Substitutions in an antibody Fv against an Enterobacterales FaeA-like protein

The target, a FaeA-like protein from Enterobacterales: MRDDNISNKIINTMISNQADRFALRTRIIADNVGITIHQARYYLEKLRKNNIVERTTKGRGRKITWLLNN

The starting Fv, numbered sequentially along each chain, with H: and L: marking heavy and light chain residues and target residues left unprefixed: VH: EVQLVESGPALVKPTQTLTLTCSFSGFSLDTNLVGVSWIRQPPGKALEWLALILTYYSYDYITYSSSLKTRLTISKDTSKSQVVLTMTNMDPVDTATYYCARSDSRRGGTAGGLDLWGRGTLVTVSS VL: QPVLTQPPSASGTPGQRVTISCSGSSSNIGWGDVSWYQQVPGTAPKLLIYGNSNRPSGVPDRFSGSKSATSASLAISGLQSEDEADYYCAAWQRSVNLYLVFGGGTKLTVL

This is the structural model for those sequences.
Amino acid sequence: MRDDNISNKIINTMISNQADRFALRTRIIADNVGITIHQARYYLEKLRKNNIVERTTKGRGRKITWLLNN
Amino acid sequence: EVQLVESGPALVKPTQTLTLTCSFSGFSLDTNLVGVSWIRQPPGKALEWLALILTYYSYDYITYSSSLKTRLTISKDTSKSQVVLTMTNMDPVDTATYYCARSDSRRGGTAGGLDLWGRGTLVTVSS
Amino acid sequence: QPVLTQPPSASGTPGQRVTISCSGSSSNIGWGDVSWYQQVPGTAPKLLIYGNSNRPSGVPDRFSGSKSATSASLAISGLQSEDEADYYCAAWQRSVNLYLVFGGGTKLTVL
């Protein structure tokens, strides 16, 4: 399924970039998966609502970042 | 008590496919970001990492050695507490002790370090 | 050539401090966490150091790890005869899919 494939790619990218410990910007996830920032945010919010990822705010400008749940 | 044990053939002929099983207890691959790797060591030589499998919710994360990835397949059977490695087209240079080892990438774990190892199983590839 | 470079051998006398180096690149040691393994001949490797400098439970505090830029170092203080073993560094390699790379190993002899 297309939506399941994108969510799978997001999770794979997050694991490959150590998002168990290092929060990732939405842009980094989007670039690595090959989707737009708006698409990445859509799927990440869906994953967050299902308690699969955490949303956090880090760095200057309080930009949205994402962590894998522990 | 946490344990991993490797099993498989001691002798394989060239060109055959090797199948190794890692049977573990005291932990589950349903635990997010806890994974199992395979590592080999030819007699008298260095450790070489082969593959990793871990589960994150309904997602599987699988990676392979870049040089061996076309020959390797890793899979799991969570209900049997087993991880299986297959390696195709075996050659005498693949003679080695094969280990399975656990990693814990959770915050508070071992940062992906291989914190528990099986005792290893020697596989000899010879006619 | 291994991706991570270690000296093939090292030696020391009981009570001394010995260091074992591990040289890599910005895409492994400079990016990911380093771990160290001790392997007594005839046995499976054992985790000594994870996350660059942390010791698992049961590893004596005379073992310490550090990293700077693209190199890592294992130090063993108060060297003891049971420390005679092979030592391997490992680091995760930055890639689309993560993979672990080992050093070539260092044979430590206690004189």
């Amino acid at each position: 399924m297309r939506d399941d494939n994108i969510s799978n790619k997001i999770i794979n990218t997050m694991i490959s970039n150590q998002a168990d410990r290092f929060a990732l910007r939405t842009r980094i996830i989007a670039d690595n998966v090959g989707i737009t920032i708006h698409q990445a945010r859509y799927y990440l919010e869906k994953l967050r609502k299902n308690n699969i990822v955490e949303r956090t705010t880090k760095g200057r400008g309080r930009k949205i970042t994402w962590l894998l749940n522990n | 008590e946490v344990q991993l044990v490797e099993s498989g053939p001691a002798l394989v002929k060239p060109t055959q496919t090797l199948t190794l099983t890692c049977s573990f207890s005291g932990f589950s691959l349903d635990t997010n970001l806890v994974g199992v790797s395979w590592i080999r060591q030819p007699p008298g030589k260095a450790l070489e990492w082969l593959a990793l499998i871990l589960t994150y919710y309904s997602y599987d994360y699988i990676t392979y050695s870049s040089s061996l990835k076309t020959r390797l397949t890793i899979s799991k059977d969570t209900s049997k507490s087993q991880v299986v490695l297959t390696m195709t087209n075996m050659d005498p240079v693949d003679t080695a002790t094969y280990y399975c080892a656990r990693s814990d990438s959770r915050r508070g774990g071992t940062a992906g370090g291989l914190d528990l190892w099986g005792r290893g199983t020697l596989v000899t590839v010879s006619s | 050539q291994p991706v991570l470079t270690q000296p093939p051998s090292a030696s020391g006398t009981p009570g001394q401090r010995v260091t074992i180096s591990c040289s890599g690149s910005s895409s492994n040691i400079g990016w990911g966490d380093v771990s160290w393994y001790q392997q007594v001949p005839g046995t499976a490797p054992k985790l000594l150091i994870y996350g660059n400098s942390n010791r698992p439970s049961g590893v004596p505090d005379r073992f310490s790890g550090s990293k700077s830029a693209t190199s890592a170092s294992l130090a063993i203080s108060g060297l003891q005869s049971e420390d005679e073993a092979d030592y391997y560094c490992a680091a995760w390699q930055r890639s689309v899919n993560l993979y672990l790379v080992f050093g070539g190993g260092t044979k430590l002899t206690v004189l």

All structures and effects on binding described here are computed predictions, not measurements.

The first variant carried L:G32Q in CDR-L1, where the glycine only grazed Gln18. Predicted binding was much weaker than for the starting design, and no reliable pose emerged. With no contacts to inspect, the cause is uncertain, but the loop may need a backbone shape that glycine allows, or may lack room for a side chain. The starting design remained the current lead.

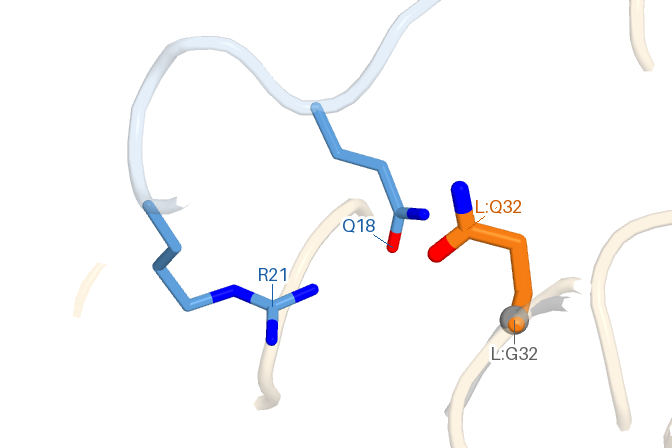
L:G32Q overlaid on the earlier design's pose near Gln18 and Arg21, with the old residue in gray, the new side chain in orange and target residues in blue. These views use one predicted model apiece and draw its polar contacts as dashes; some don't hold up in repeat predictions, and the text doesn't count them.

L:N97D placed a negative charge in CDR-L3, at an asparagine that made only marginal contact with Ser16. The substitution was computed to be favorable, and this variant became the current lead. The aspartate was just as peripheral, and the differences lay in the heavy chain. H:Leu33 now rested against Asp20 and H:Thr110 against Gln18, while H:Arg107 lost its hydrogen bonds to Asp20, Leu68 and Asn70. The effect may have been indirect, as the aspartate's own contacts do not explain it.

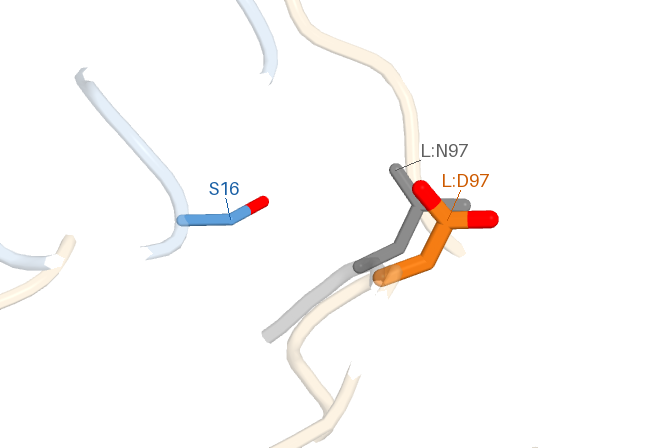
L:N97D beside Ser16 of the target.

H:L33W enlarged a CDR-H1 leucine that lay against Ile15 and Asp20. This variant was superior by the score and took over as the current lead, now carrying L:N97D/H:L33W. The tryptophan kept the leucine's contacts, extended to Leu68 and Asn70, and formed a hydrogen bond to the backbone of Asn69. H:Tyr57 also settled against Asn69, although H:Thr110 drew away from Gln18. The broad indole ring probably covered surface that leucine could not reach, while its ring nitrogen offered a hydrogen bond donor that leucine lacks.

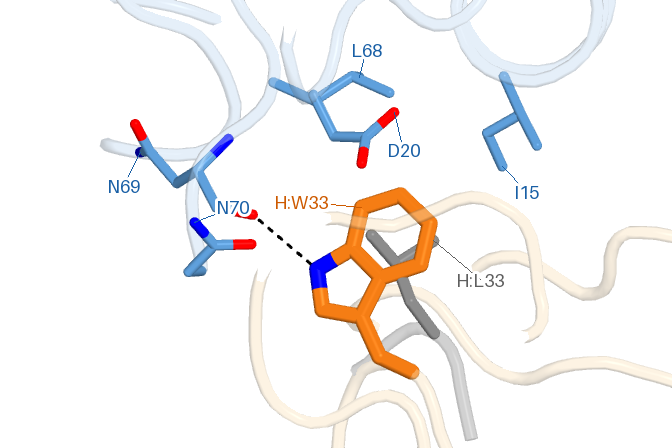
H:L33W with target residues Ile15, Asp20, Leu68, Asn69 and Asn70.

In CDR-L3, L:L98R replaced a leucine that rested on Ser16. The result was far inferior by the score, and the substitution was dropped. The arginine hydrogen-bonded to the backbone of Asp20 and touched Leu67, but in a shifted pose. H:Trp33 and H:Tyr57 lost their hydrogen bonds to the backbone of Asn69 and Asn51, respectively, and H:Tyr57 came off Asn69. The long, charged side chain seemingly could not be accommodated without disturbing the heavy chain's fit.

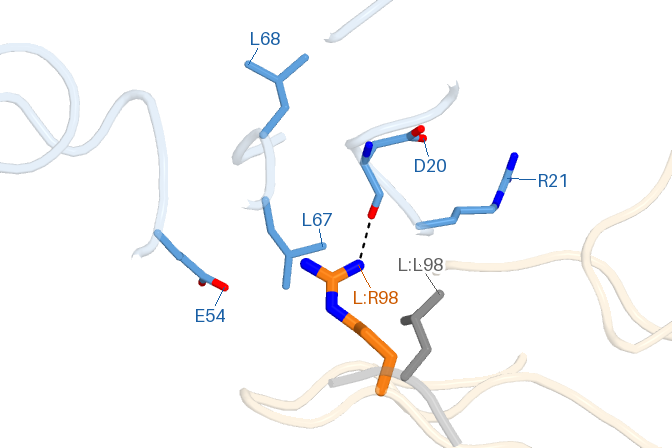
L:L98R, with the old binder overlaid on the new pose, near Asp20, Arg21, Glu54, Leu67 and Leu68.

H:Y56D altered a CDR-H2 tyrosine that nestled against Ile11, Ile52 and Leu68 and hydrogen-bonded to the backbone of Ile52 and Asn69. It was computed to be strongly unfavorable and was not kept. The variant could not be placed on the target with confidence. A short, charged aspartate is presumably a poor match for this hydrophobic patch, since it covers little surface and is costly to remove from water.

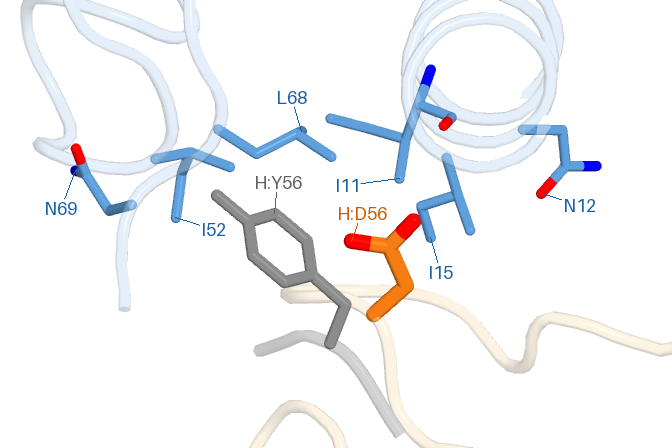
H:Y56D overlaid on the earlier design's pose, among Ile11, Asn12, Ile15, Ile52, Leu68 and Asn69.

The CDR-H3 arginine changed by H:R106Y had no consistent contact with the target. Predicted binding stayed about the same, so the current lead stood. The tyrosine found no lasting partner either, which suggests that an aromatic ring adds little where it has no target surface to cover.

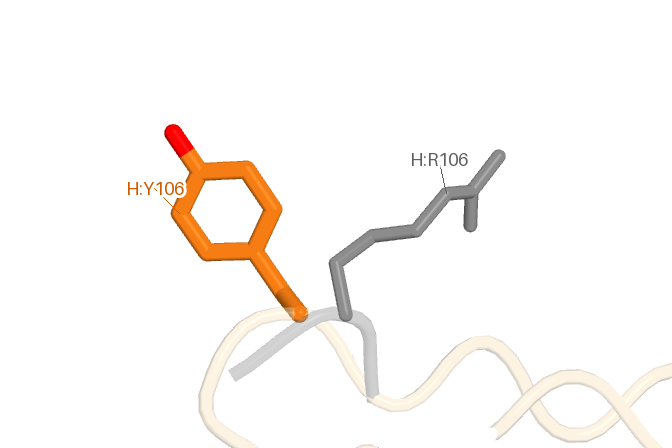
H:R106Y, with no target residue close enough to be drawn.

H:Y59F removed the hydroxyl from a CDR-H2 tyrosine that lay against Ser7, Asn8, Ile11, Leu47 and Ile52. The variant was comparable by the score and was not adopted. Phenylalanine preserved all of those contacts, so the hydroxyl appeared to be dispensable.

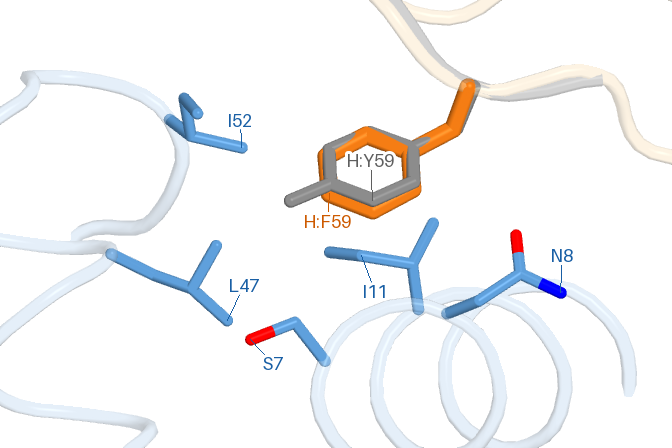
H:Y59F with Ser7, Asn8, Ile11, Leu47 and Ile52.

At the same position, H:Y59Q exchanged that tyrosine, with its contacts from Ser7 to Ile52, for a flexible amide. Predicted binding was much weaker, and the tyrosine stayed. Glutamine still touched Asn8 and Ile11, and it made hydrogen bonds to Asn12 and the backbone of Asn8, but it no longer reached Ser7, Leu47 or Ile52. Taken with the phenylalanine result, this points to the ring's hydrophobic packing as the main contribution, one that new hydrogen bonds did not replace.

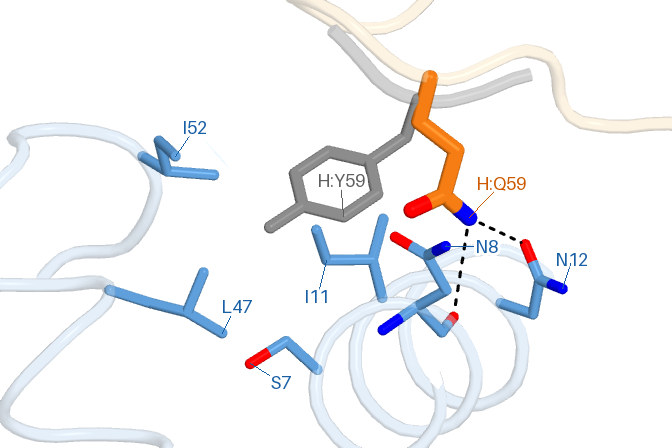
H:Y59Q with Ser7, Asn8, Ile11, Asn12, Leu47 and Ile52.

H:G109T added a side chain to a CDR-H3 glycine that just brushed Asp20. It was computed to be roughly neutral and was not carried forward. The threonine met Ile15 and hydrogen-bonded to Asp20 through both its backbone and its side chain, and H:Thr110 regained contact with Gln18. These additions brought no clear benefit, perhaps because hydrogen bonds to an exposed aspartate largely replace those it already makes with water.

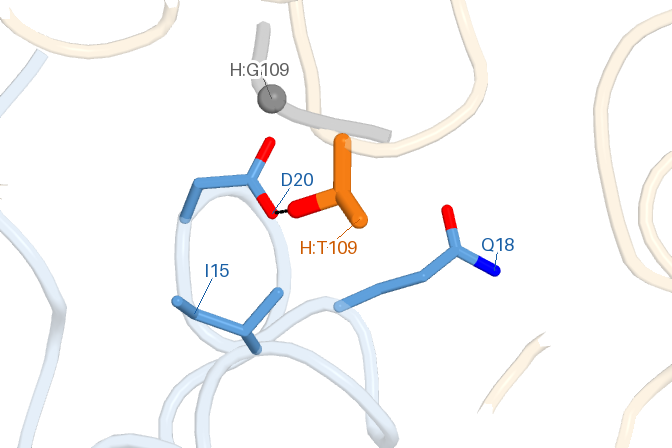
H:G109T near Ile15, Gln18 and Asp20.

L:D33Q neutralized a CDR-L1 aspartate that formed a salt bridge with Arg21. There was little change in predicted binding, and the current lead was retained. Glutamine lay against Arg21 without the charge pairing. The salt bridge therefore seemed to contribute little beyond what a neutral contact could supply.

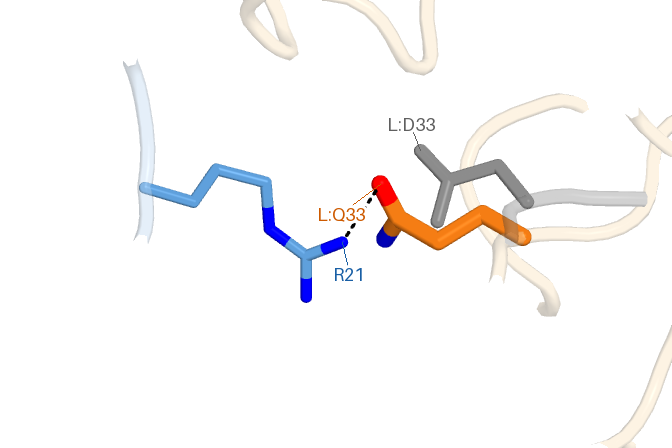
L:D33Q beside Arg21.

L:L98N put a polar residue of similar size in place of the CDR-L3 leucine on Ser16. By the score it was on a par with the current lead, which stayed in place. The asparagine hydrogen-bonded to the backbone of Ser16, and the backbone of H:Asp60 gained a hydrogen bond to Asn12, while that of L:Val96 lost its bond to Ser16. The exchange apparently balanced out, implying that this position did not require a hydrophobic side chain.

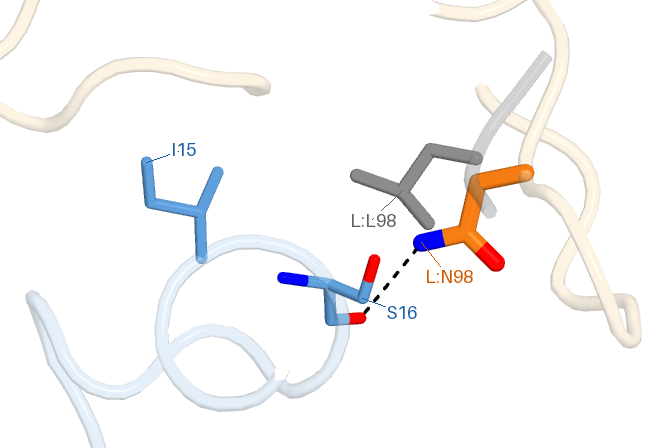
L:L98N near Ile15 and Ser16.

H:Y57R replaced a CDR-H2 tyrosine that leaned on Ile52 and Asn69 and hydrogen-bonded to the backbone of Asn51. The substitution was computed to be unfavorable and was set aside. Arginine kept the bond to Asn51 and added one to the backbone of Asn70, but gave up the ring's packing. H:Trp33 also lost its contact with Asp20 and its bond to Asn69, and H:Tyr59 left Ser7. New contacts of H:Tyr56 with Ile15 and L:Trp31 with Asn17 did not compensate. The ring probably both covered Ile52 and helped to seat the neighboring aromatic residues.

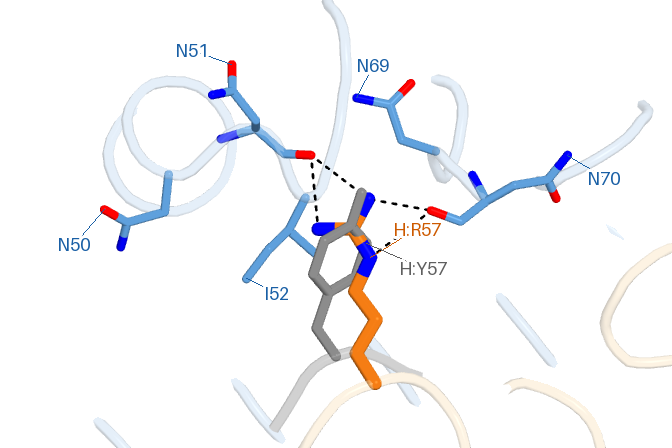
H:Y57R with Asn50, Asn51, Ile52, Asn69 and Asn70.

In CDR-H3, H:T110H changed a threonine that only skimmed Gln18, Asp20 and Arg21. Predicted binding was essentially unchanged, and the threonine was kept. Histidine made firmer contact with Gln18, and H:Tyr56 reached Ile15. Extra contact along this polar target loop again seemed to count for little.

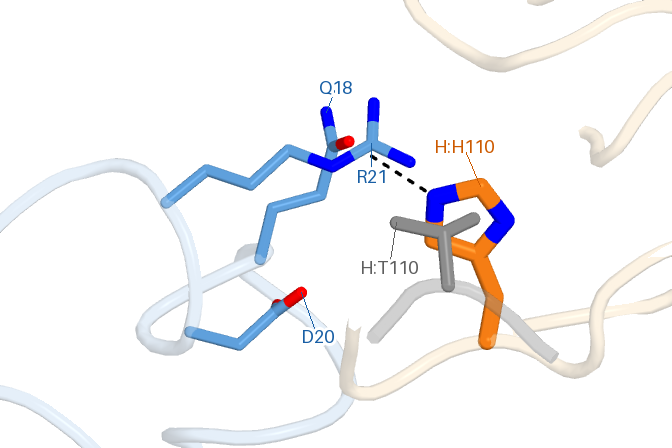
H:T110H near Gln18, Asp20 and Arg21.

H:Y56K put a lysine in place of the tyrosine that covered Ile11, Ile52 and Leu68 and bonded to the backbone of Ile52 and Asn69. This variant was markedly inferior by the score and was discarded. Lysine touched Ile15 and Leu68 and retained the bond to Asn69, but lost Ile11 and Ile52. H:Tyr57 traded its bond to Asn51 for bonds to the backbone of Asn69 and Asn70, while H:Trp33 lost its Asp20 contact and its Asn69 bond. Because both charges fared badly here, the likely requirement was a broad, uncharged side chain over the hydrophobic patch.

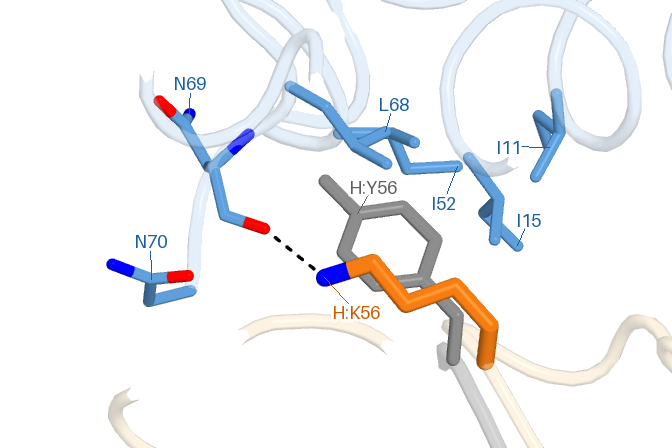
H:Y56K among Ile11, Ile15, Ile52, Leu68, Asn69 and Asn70.

L:R94K swapped one basic residue for another in CDR-L3, where the arginine had only glancing contact with Asn17. It was computed to make little difference and was not adopted. Lysine sat just as loosely by Asn17, as might be expected for a conservative substitution at the rim of the interface.

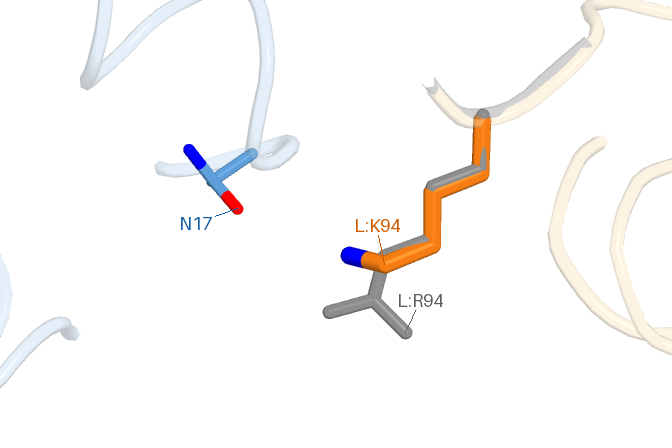
L:R94K beside Asn17.

L:L98A trimmed the leucine on Ser16 to a methyl group. The variant was about level by the score, leaving the current lead unchanged. Alanine still touched Ser16 and hydrogen-bonded to it through its backbone. H:Tyr56 gained contact with Ile15, H:Tyr61 packed against Ser16, and the backbone of H:Ser105 bonded to Asn70. Meanwhile, the hydrogen bonds from H:Tyr57 to Asn51 and from L:Val96 to Ser16 disappeared. With leucine, asparagine and alanine all tolerated, the trouble with arginine was probably its length or charge rather than the loss of leucine.

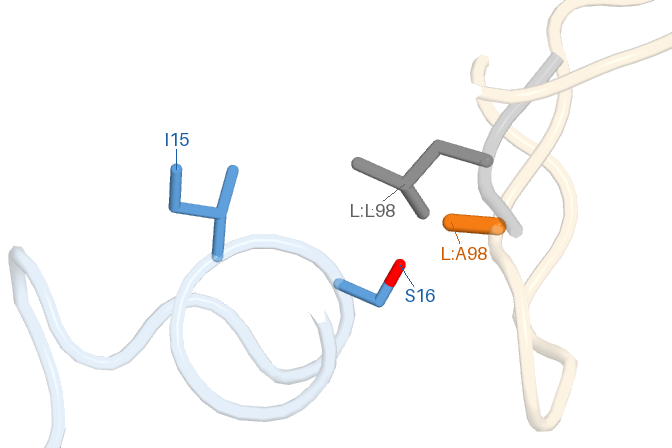
L:L98A near Ile15 and Ser16.

L:D33Y introduced an aromatic ring at the CDR-L1 aspartate that paired with Arg21. Predicted binding was neither clearly stronger nor weaker, and the aspartate remained. Tyrosine lay against Arg21 and hydrogen-bonded to it, while H:Tyr56 picked up Ile15. As with glutamine, a different way of meeting the arginine appeared to serve about as well as the salt bridge.

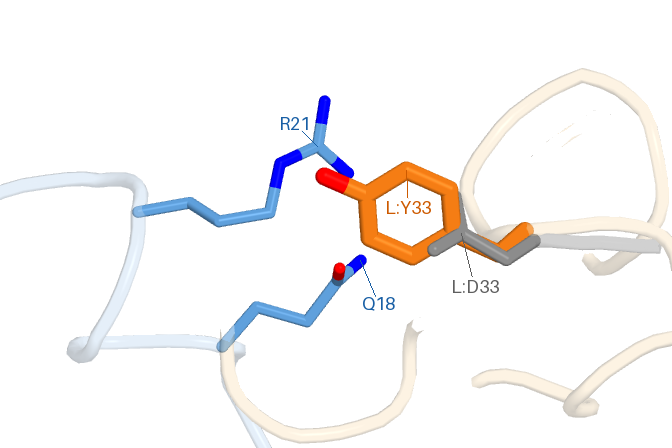
L:D33Y near Gln18 and Arg21.

The best design overall was L:N97D/H:L33W. Its predicted binding was much stronger than that of the starting design, and its interface was modelled with confidence.

Its sequence: VH: EVQLVESGPALVKPTQTLTLTCSFSGFSLDTNWVGVSWIRQPPGKALEWLALILTYYSYDYITYSSSLKTRLTISKDTSKSQVVLTMTNMDPVDTATYYCARSDSRRGGTAGGLDLWGRGTLVTVSS VL: QPVLTQPPSASGTPGQRVTISCSGSSSNIGWGDVSWYQQVPGTAPKLLIYGNSNRPSGVPDRFSGSKSATSASLAISGLQSEDEADYYCAAWQRSVDLYLVFGGGTKLTVL

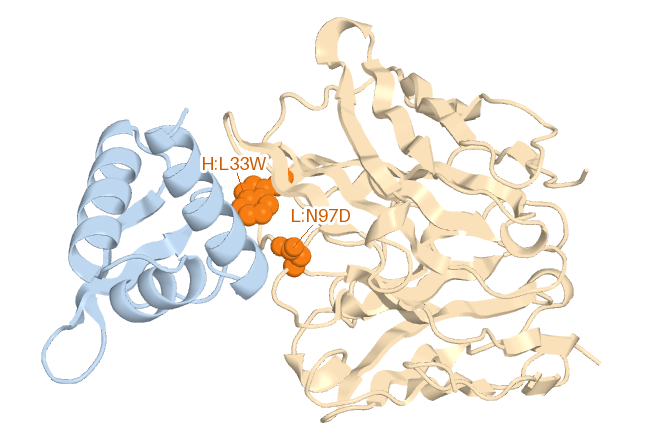
The whole final complex, with the target in pale blue, the binder in pale orange and the side chains that differ from the start as orange spheres.

For this target, the predictions favor a cluster of heavy chain aromatic residues over the hydrophobic surface formed by Ile11, Ile15, Leu47, Ile52 and Leu68. They favor tryptophan at H:33 and tyrosine at H:56 and H:57, which combine broad packing with hydrogen bonds to the target backbone at Asn51, Ile52 and Asn69. At H:59, either tyrosine or phenylalanine serves. Aspartate is preferred to asparagine at L:97, for reasons the contacts leave unclear. H:Tyr61 by Asn12, Ile15 and Ser16, L:Trp31 by Gln18 and L:Val96 by Ser16 complete the modelled interface, but were never varied.

The edges are more permissive. L:33 accepts several ways of meeting Arg21, L:98 accepts small or medium uncharged residues, and the substitutions tried at H:106, H:109, H:110 and L:94 made little predicted difference. The predictions argue against glutamine in place of L:Gly32, against arginine at L:98, and against trading the rings at H:56, H:57 or H:59 for charged or flexible polar side chains, even when those offer new hydrogen bonds.